Side-chain changes in a minibinder against a Rhizobacter YfiR family protein

The starting design is a 63-residue minibinder that lays its first and third helices against a YfiR family protein from Rhizobacter sp. All structures and changes in binding described here come from computation, and none has been measured.

Target sequence: MSVIARRWTRLLALLAALGAAPAWAVDPQELKAAIVFNLLLFVEWPADAVAGSTVSLVLCVSPSNALNAPLKALQGRPVRSQLLDVRELPAGASRAVCHAVYLDAADTARQAGAKLELAAMALVISDDVESPSPQSAIVLRHVGGRMGFDVNLEAARQARLQFSSKLLRLARRVNDR

Starting design: MRYSREDFGDMTDEEFYREMFEEGYASVRNDPELARAYRSIKSDDPEEAFAKFFKFLKEYKFN

The two are predicted to dock like this:
Amino acid sequence: MSVIARRWTRLLALLAALGAAPAWAVDPQELKAAIVFNLLLFVEWPADAVAGSTVSLVLCVSPSNALNAPLKALQGRPVRSQLLDVRELPAGASRAVCHAVYLDAADTARQAGAKLELAAMALVISDDVESPSPQSAIVLRHVGGRMGFDVNLEAARQARLQFSSKLLRLARRVNDR
Amino acid sequence: MRYSREDFGDMTDEEFYREMFEEGYASVRNDPELARAYRSIKSDDPEEAFAKFFKFLKEYKFN
């Protein structure tokens, strides 16, 4: 009897803990950050993409971008043989030195207006915007309550990025233009 | 190139999140506490699973 009572007590505690963590705790920006982090695992940069940065994989995001805080929470986490280094994308016109860049709508507008210039070999990941940058090799998409991404192979080719075949199978759409 | 165009891969949401999580696990397998947490994440909703993983990763403190 005591063993059965202890099992029910632990089961009730586990159920109570599950009931105390409501679904409203799912932050859409944290979900996007988790997806962005995992996407980095499928990409290989050319050896000369960012000179001297063999220890760090540099991901840039604007201070005002909603992903800034959740991505910075992943600072120092491993991405294969490198460590994630989350840096701020400059607010003004300047060339950023980043392996990857996450762009929101405001960043996209700054780039279109020539107020933001990105390195040619950067992996550009765009938020779900209507008219993403031509440099965006990956575009997050939220369709029918689902989060996915599209791939632009022309942008990846121009950046000399190698995408794993698994990334392409995971993509909602793969455009070759 | 042998990539299909629009509507590439009729992958279900479950298949998508399973594949994404498996690659993330491979990335952190040399950290036993993260690897155990990754494998213990359970949810019928794949997006909730990502959010739980992100929450754990953010809150986990390396010693």

On the binder's first helix, Phe16 and Met20 cover a largely nonpolar patch that includes the target's Phe42, Phe149 and Leu170, while Asp13 pairs with the target's Arg146, and Glu19 and Glu23 with its Lys166. On the third helix, Phe50, Phe54 and Leu57 rest against the target's Leu31, Ala34, Ile35 and Leu74. Each mutant is compared with the baseline, the best design up to that point.

R2K+T12S+K55R behaves as an improved binder in the prediction and becomes the baseline. The contacts do not explain the gain. The binder's Ser12 only grazes the target's Arg146, as threonine did, Arg55 finds no lasting partner, and Lys2 comes near the like charge of the target's Arg177.

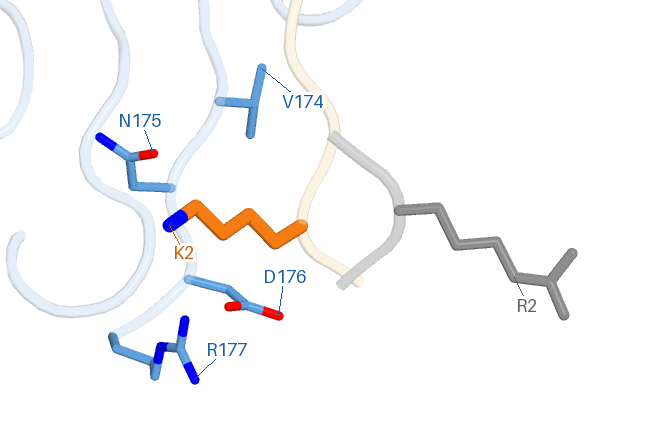
R2K beside the target's Val174 to Arg177, with the old binder laid onto the new pose; in the close-ups, old side chains are gray, new ones orange and target residues blue. Only one of the repeated predictions is pictured each time, with dashes for its possible hydrogen bonds; the text follows the consensus of the predictions, so the two can differ.

The Y25G mutant is predicted to bind far worse and is dropped. The binder's Tyr25 lies against the target's Phe37 and Leu41, and the mutant cannot be placed reliably. Glycine removes the ring and favors helices poorly, so both the contact and the first helix probably suffer.

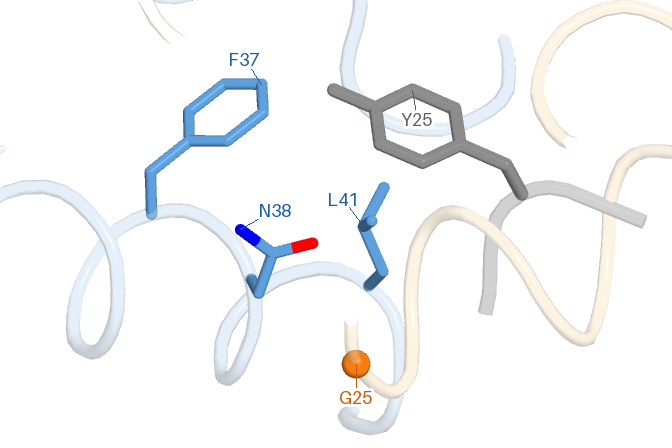
Y25G laid onto the baseline pose, with the target's Phe37, Asn38 and Leu41.

With G24L+K58M in place, the modelled binding is worse than the baseline's. The binder's Gly24 sits just off the target's Leu41 and Phe42, and Lys58 hydrogen-bonds to the backbone of its Arg77. Leucine may crowd a close approach, and methionine removes a charge, but the mutant's pose is uncertain and neither change is isolated.

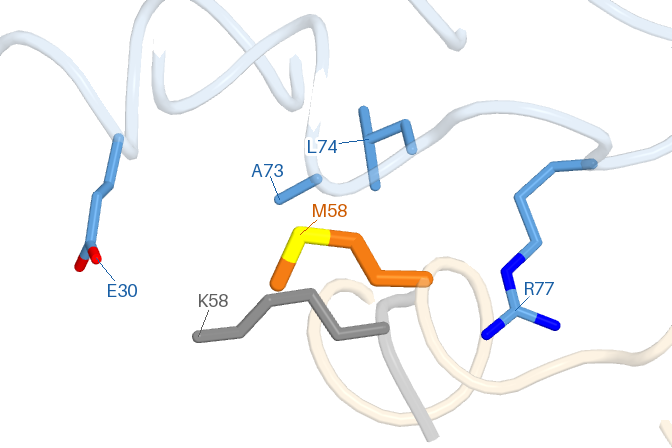
K58M laid onto the baseline pose, with the target's Glu30, Ala73, Leu74 and Arg77.

For E6A, the predicted effect on binding is unfavorable. The binder's Glu6, in the opening loop, forms a salt bridge with the target's Arg173, which alanine cannot do. No dependable pose emerges, suggesting that this peripheral charge pair helps to position the binder.

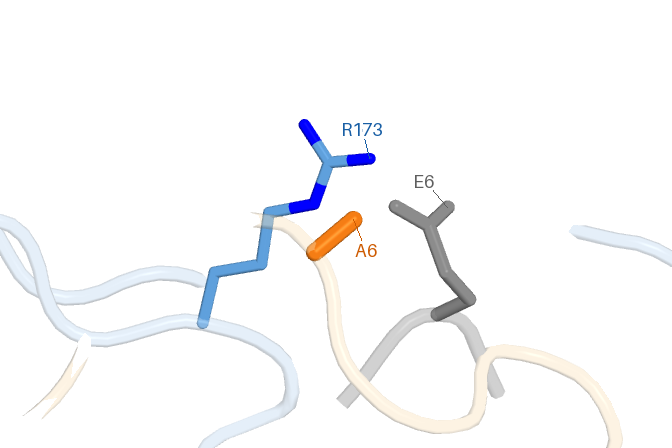
E6A laid onto the baseline pose, with the target's Arg173.

Computed binding after F50I is much weaker. The binder's Phe50 covers the target's Leu31 and Ile35, and with isoleucine the binder has no well-defined position. Nonpolar character alone seems insufficient, since a shorter, branched side chain lacks the ring's reach and flat face.

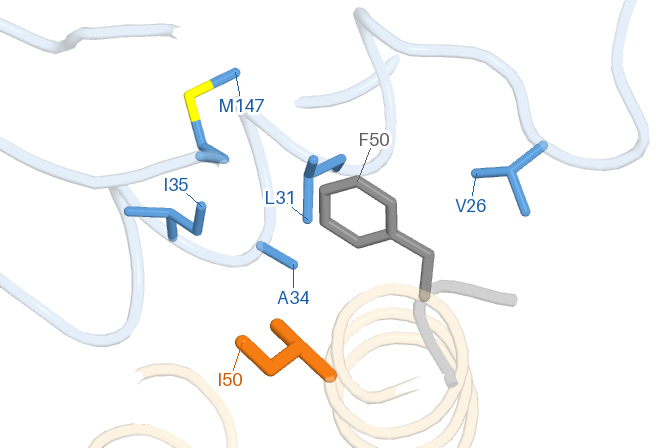
F50I laid onto the baseline pose, with the target's Val26, Leu31, Ala34, Ile35 and Met147.

F54M has a strongly unfavorable effect on predicted binding. One helical turn further on, the binder's Phe54 spreads across the target's Glu30, Ala33, Ala34 and Leu74. The small alanines plausibly leave room for a rigid ring that flexible methionine fills poorly, although the mutant's pose is too uncertain to confirm this.

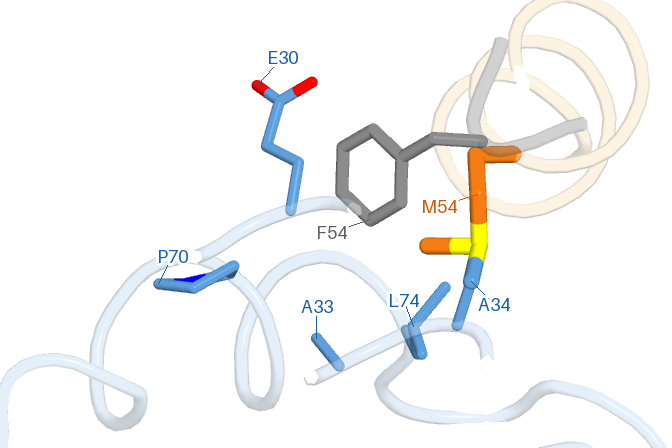
F54M with the target's Glu30, Ala33, Ala34, Pro70 and Leu74.

Y25G+E47F+Y60A behaves as a severely compromised binder in the prediction. In the baseline, the binder's Glu47 touches the target's Val26, and Tyr60 bonds to the backbone of its Arg77. The mutant cannot be placed reliably, but Y25G does as much alone, so little is learned about the other two changes.

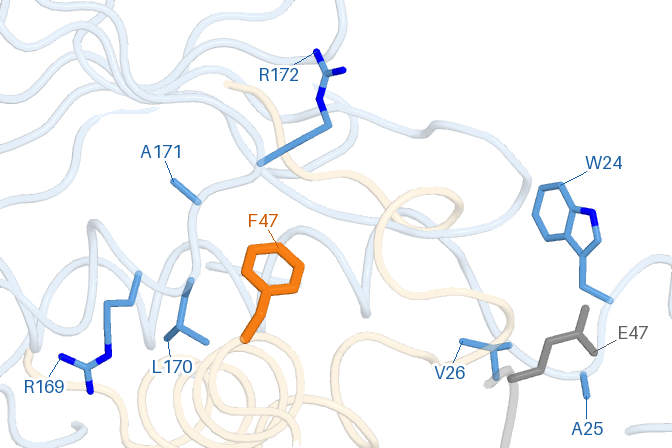
E47F laid onto the baseline pose, with the target's Trp24 to Val26 and Arg169 to Arg172.

The S27N mutant is predicted to bind better and is kept as the baseline. The binder's Ser27 has no steady partner, whereas asparagine rests on the target's Leu41 and hydrogen-bonds to the backbone of its Pro78 and Arg80. The longer amide apparently reaches polar groups that serine cannot. The pose also shifts, bringing the binder's Tyr3 and Phe8 onto the target's Leu168 and parting Lys2 from the target's Arg177.

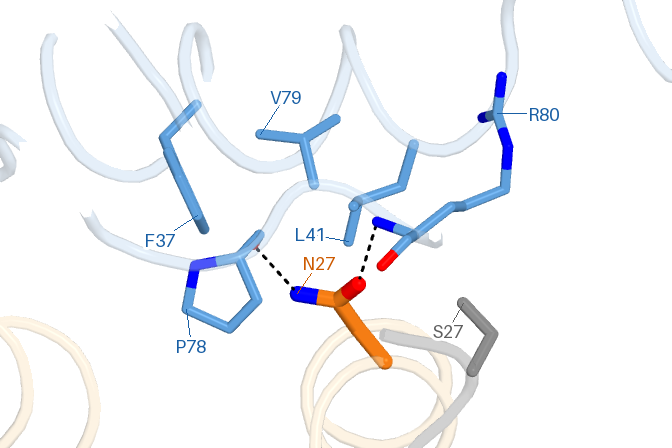
S27N with the target's Phe37, Leu41 and Pro78 to Arg80, the old binder laid onto the new pose.

With F8Y+N27L in place, the target is predicted to be engaged far less well, and the pose is unresolved. Leucine resembles the binder's Asn27 in size but cannot make its hydrogen bonds, which is a likely cause. Tyrosine also adds a hydroxyl where Phe8 meets the target's nonpolar Leu168 and Val174, so either change could contribute.

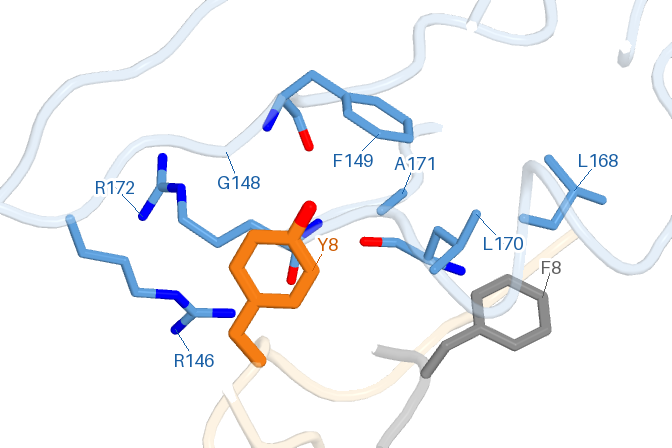
F8Y laid onto the baseline pose, with the target's Arg146, Gly148, Phe149, Leu168 and Leu170 to Arg172.

The computed verdict on D13E+A51I is favorable, and this mutant becomes the baseline. The binder's Ala51 touches the target's Val26, while isoleucine reaches Leu31 as well. Glu13 stays against the target's Arg146 but loses the salt bridge that aspartate made, and the binder's Arg55 now meets the target's Glu30. Fuller nonpolar packing at position 51 is a plausible source of the gain, though it is not tested separately.

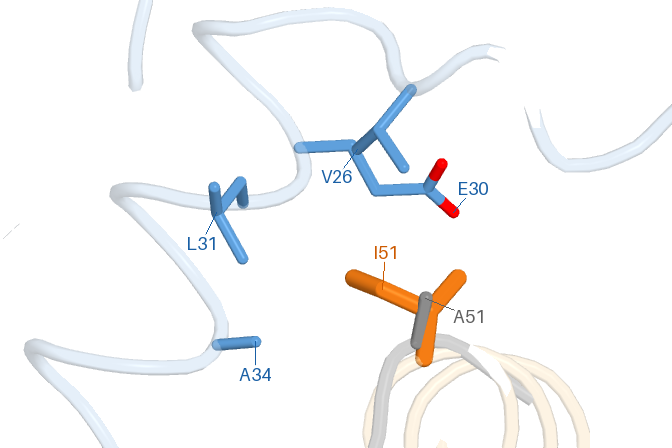
A51I with the target's Val26, Glu30, Leu31 and Ala34.

Predicted binding after M11S+E13R is about the same, so the baseline stands. The binder's Ser11 gives up methionine's contacts with the target's Arg169 and Leu170 but keeps the backbone hydrogen bond to its Arg146. The binder's Arg13 only brushes that arginine. Tolerance of a reversed charge suggests that position 13 contributes little electrostatically.

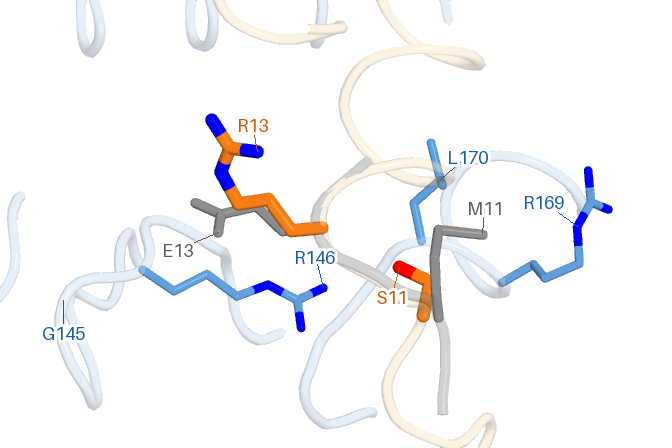
M11S+E13R with the target's Gly145, Arg146, Arg169 and Leu170.

M11V is roughly neutral for computed binding and is not carried forward. Valine retains contact with the target's Leu170 and the backbone bond to its Arg146, but no longer touches Arg169. Taken with the serine result, this suggests that the main chain's placement matters more here than side-chain size.

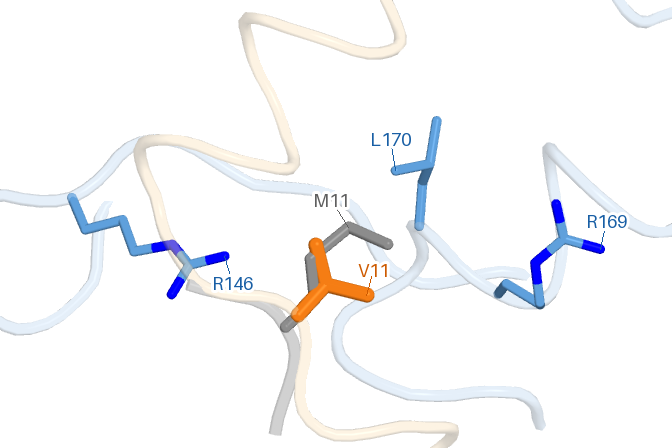
M11V with the target's Arg146, Arg169 and Leu170.

Y60A behaves in the prediction as a binder about equivalent to the baseline, which is retained. Alanine preserves the backbone hydrogen bond to the target's Arg77, so the tyrosine ring appears dispensable. Elsewhere, the binder's Glu19 gains a salt bridge with the target's Lys166, without a clear net benefit.

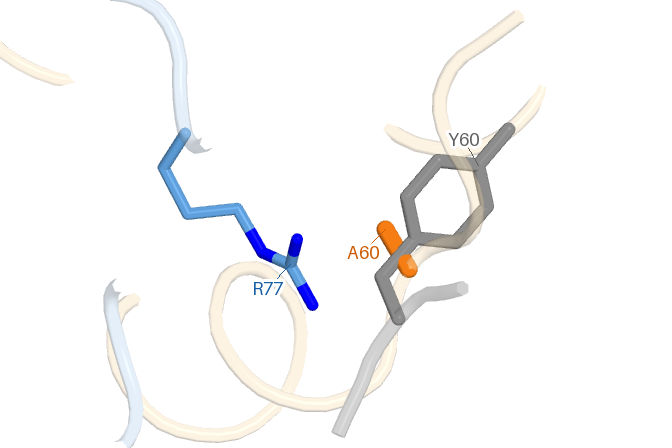
Y60A with the target's Arg77.

The G9A+F50I+Y60E mutant is predicted to bind far worse and is discarded. The binder's Phe50 spans the target's Leu31, Ala34, Ile35 and Asn38, whereas isoleucine merely skims Ala34 and Asn38. Glu60 touches the target's Arg77 but loses the backbone bond, and position 9 remains without a partner. The earlier result for F50I alone makes the missing ring the likeliest cause.

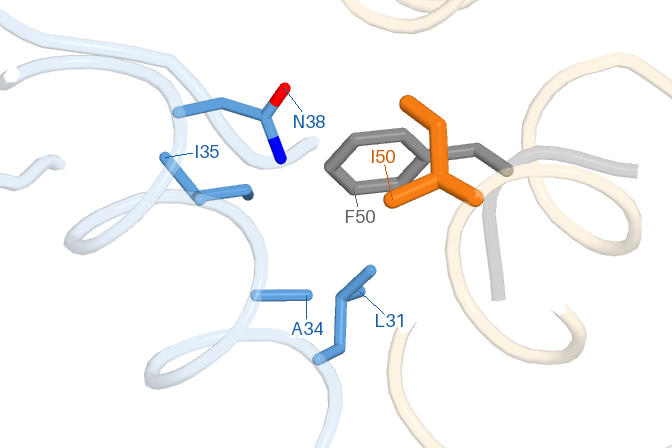
F50I with the target's Leu31, Ala34, Ile35 and Asn38.

With S12I+V28T in place, modelled binding is far worse than the baseline's. The binder's Ser12 and Val28 lose only faint contacts, with the target's Arg146 and Pro78 respectively, but the binder's Met11 also loses its backbone bond to Arg146 and its hold on Leu170. Serine just before a helix often caps it, so isoleucine may unsettle this junction, though an effect of Thr28 cannot be excluded.

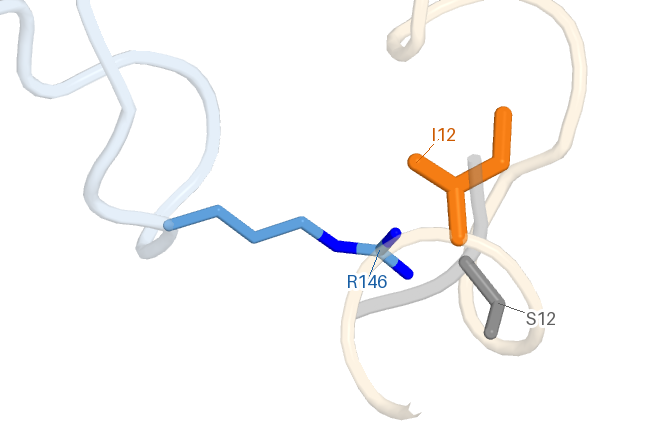
S12I with the target's Arg146.

For S43G+Y60A, the predicted effect is favorable, and both changes enter the baseline. Ala60 again keeps the bond to the target's Arg77, and binder position 43 has no steady target contact before or after. The binder's Val28 settles onto the target's Pro78, and a backbone hydrogen bond with the target's Asn38 passes from Met20 to Gly24. Since Y60A alone is about neutral, the gain points to Gly43 or to the combination, perhaps through a loop that lets the helices seat differently.

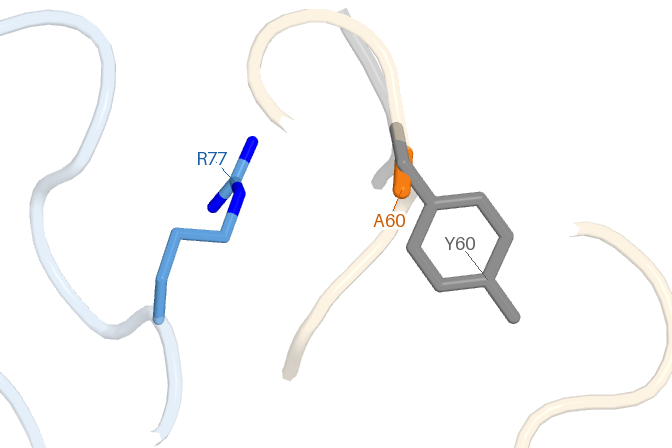
Y60A beside the target's Arg77.

Computed binding after F50Y+K58M is much weaker. The binder's Tyr50 hydrogen-bonds to the backbone of the target's Ala34 and Ile35, but no longer packs against Ile35, and the pose shifts. Met58 keeps lysine's contacts with the target's Ala73, Leu74 and Arg77 but forfeits the salt bridge with Glu30. A hydroxyl in a snug nonpolar site and a lost charge pair are both credible causes; the new hydrogen bonds evidently do not compensate.

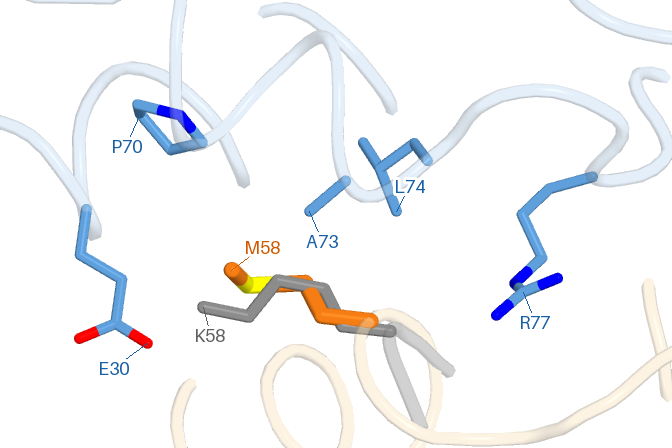
K58M with the target's Glu30, Pro70, Ala73, Leu74 and Arg77.

E47Q is about neutral for predicted binding and is not adopted. The binder's Glu47 lightly touches the target's Leu31, and glutamine brushes both Leu31 and Val26. With no charged partner at this edge of the interface, removing the charge appears to matter little.

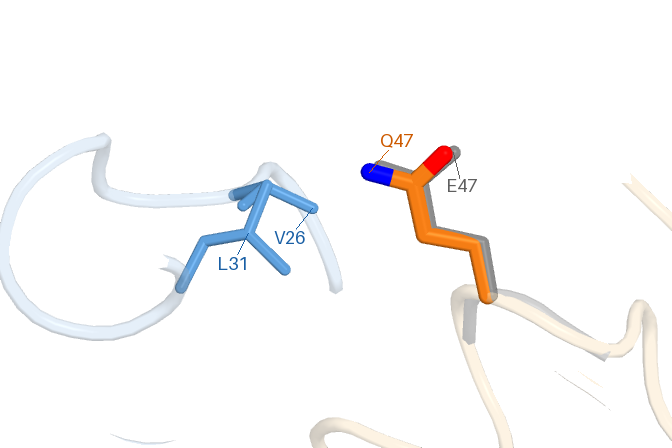
E47Q with the target's Val26 and Leu31.

E13D+E23Q+A60Y behaves as a severely compromised binder in the prediction. The binder's Gln23 still lies on the target's Leu41 and Phe42 but loses glutamate's salt bridge with Lys166. Asp13 regains its salt bridge with the target's Arg146, and Tyr60 keeps the bond to Arg77. Those two residues are both present in earlier baselines, so suspicion falls mainly on E23Q, although it is not isolated.

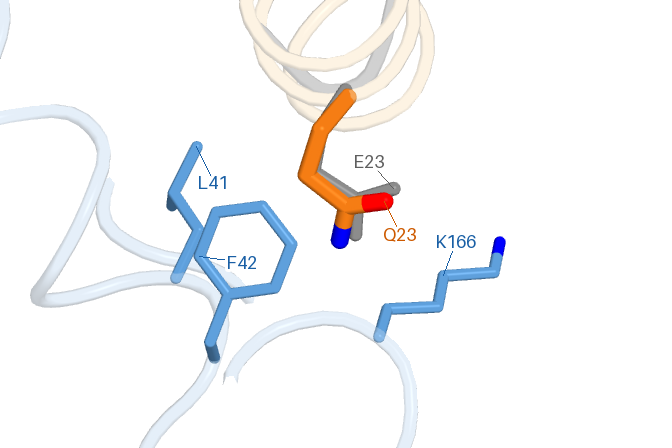
E23Q with the target's Leu41, Phe42 and Lys166.

The best design overall is therefore the one reached with S43G+Y60A, which carries R2K+T12S+D13E+S27N+S43G+A51I+K55R+Y60A. It is predicted to bind far better than the starting design, and its modelled interface is well defined.

Final design: MKYSREDFGDMSEEEFYREMFEEGYANVRNDPELARAYRSIKGDDPEEAFIKFFRFLKEAKFN

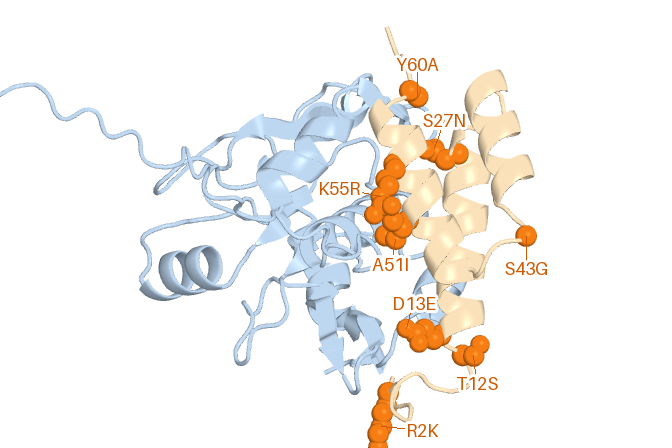
The final complex, with the target pale blue, the binder pale orange and side chains that differ from the start as orange spheres.

The predictions favor a binder that covers the target's nonpolar helical surface with well-fitted rings: phenylalanine at binder position 50 over the target's Leu31, Ala34 and Ile35, phenylalanine at 54 over its Ala33, Ala34 and Leu74, and tyrosine at 25, seen early on against its Phe37 and Leu41. The best design adds Ile51 against the target's Val26 and Leu31. The binder's Phe16, Met20 and Leu57 also lie in the modelled core, but are never varied.

Around this core, the predictions favor asparagine at binder position 27, bonding to the backbone of the target's Pro78 and Arg80, and glutamate at 6. Less directly, they support glutamate at 23 opposite the target's Lys166, lysine at 58 opposite its Glu30, and glycine at 43. Binder positions 11, 13, 47 and 60 accept some variation, with the tolerated mutants all keeping the backbone bonds to the target's Arg146 and Arg77. What the predictions most clearly disfavor is removing the rings at 25, 50 or 54. On the weaker evidence of combined changes, a design should also avoid a hydroxyl at 50, bulk at 12 or 24, a nonpolar residue at 27, and loss of the charges at 23 and 58.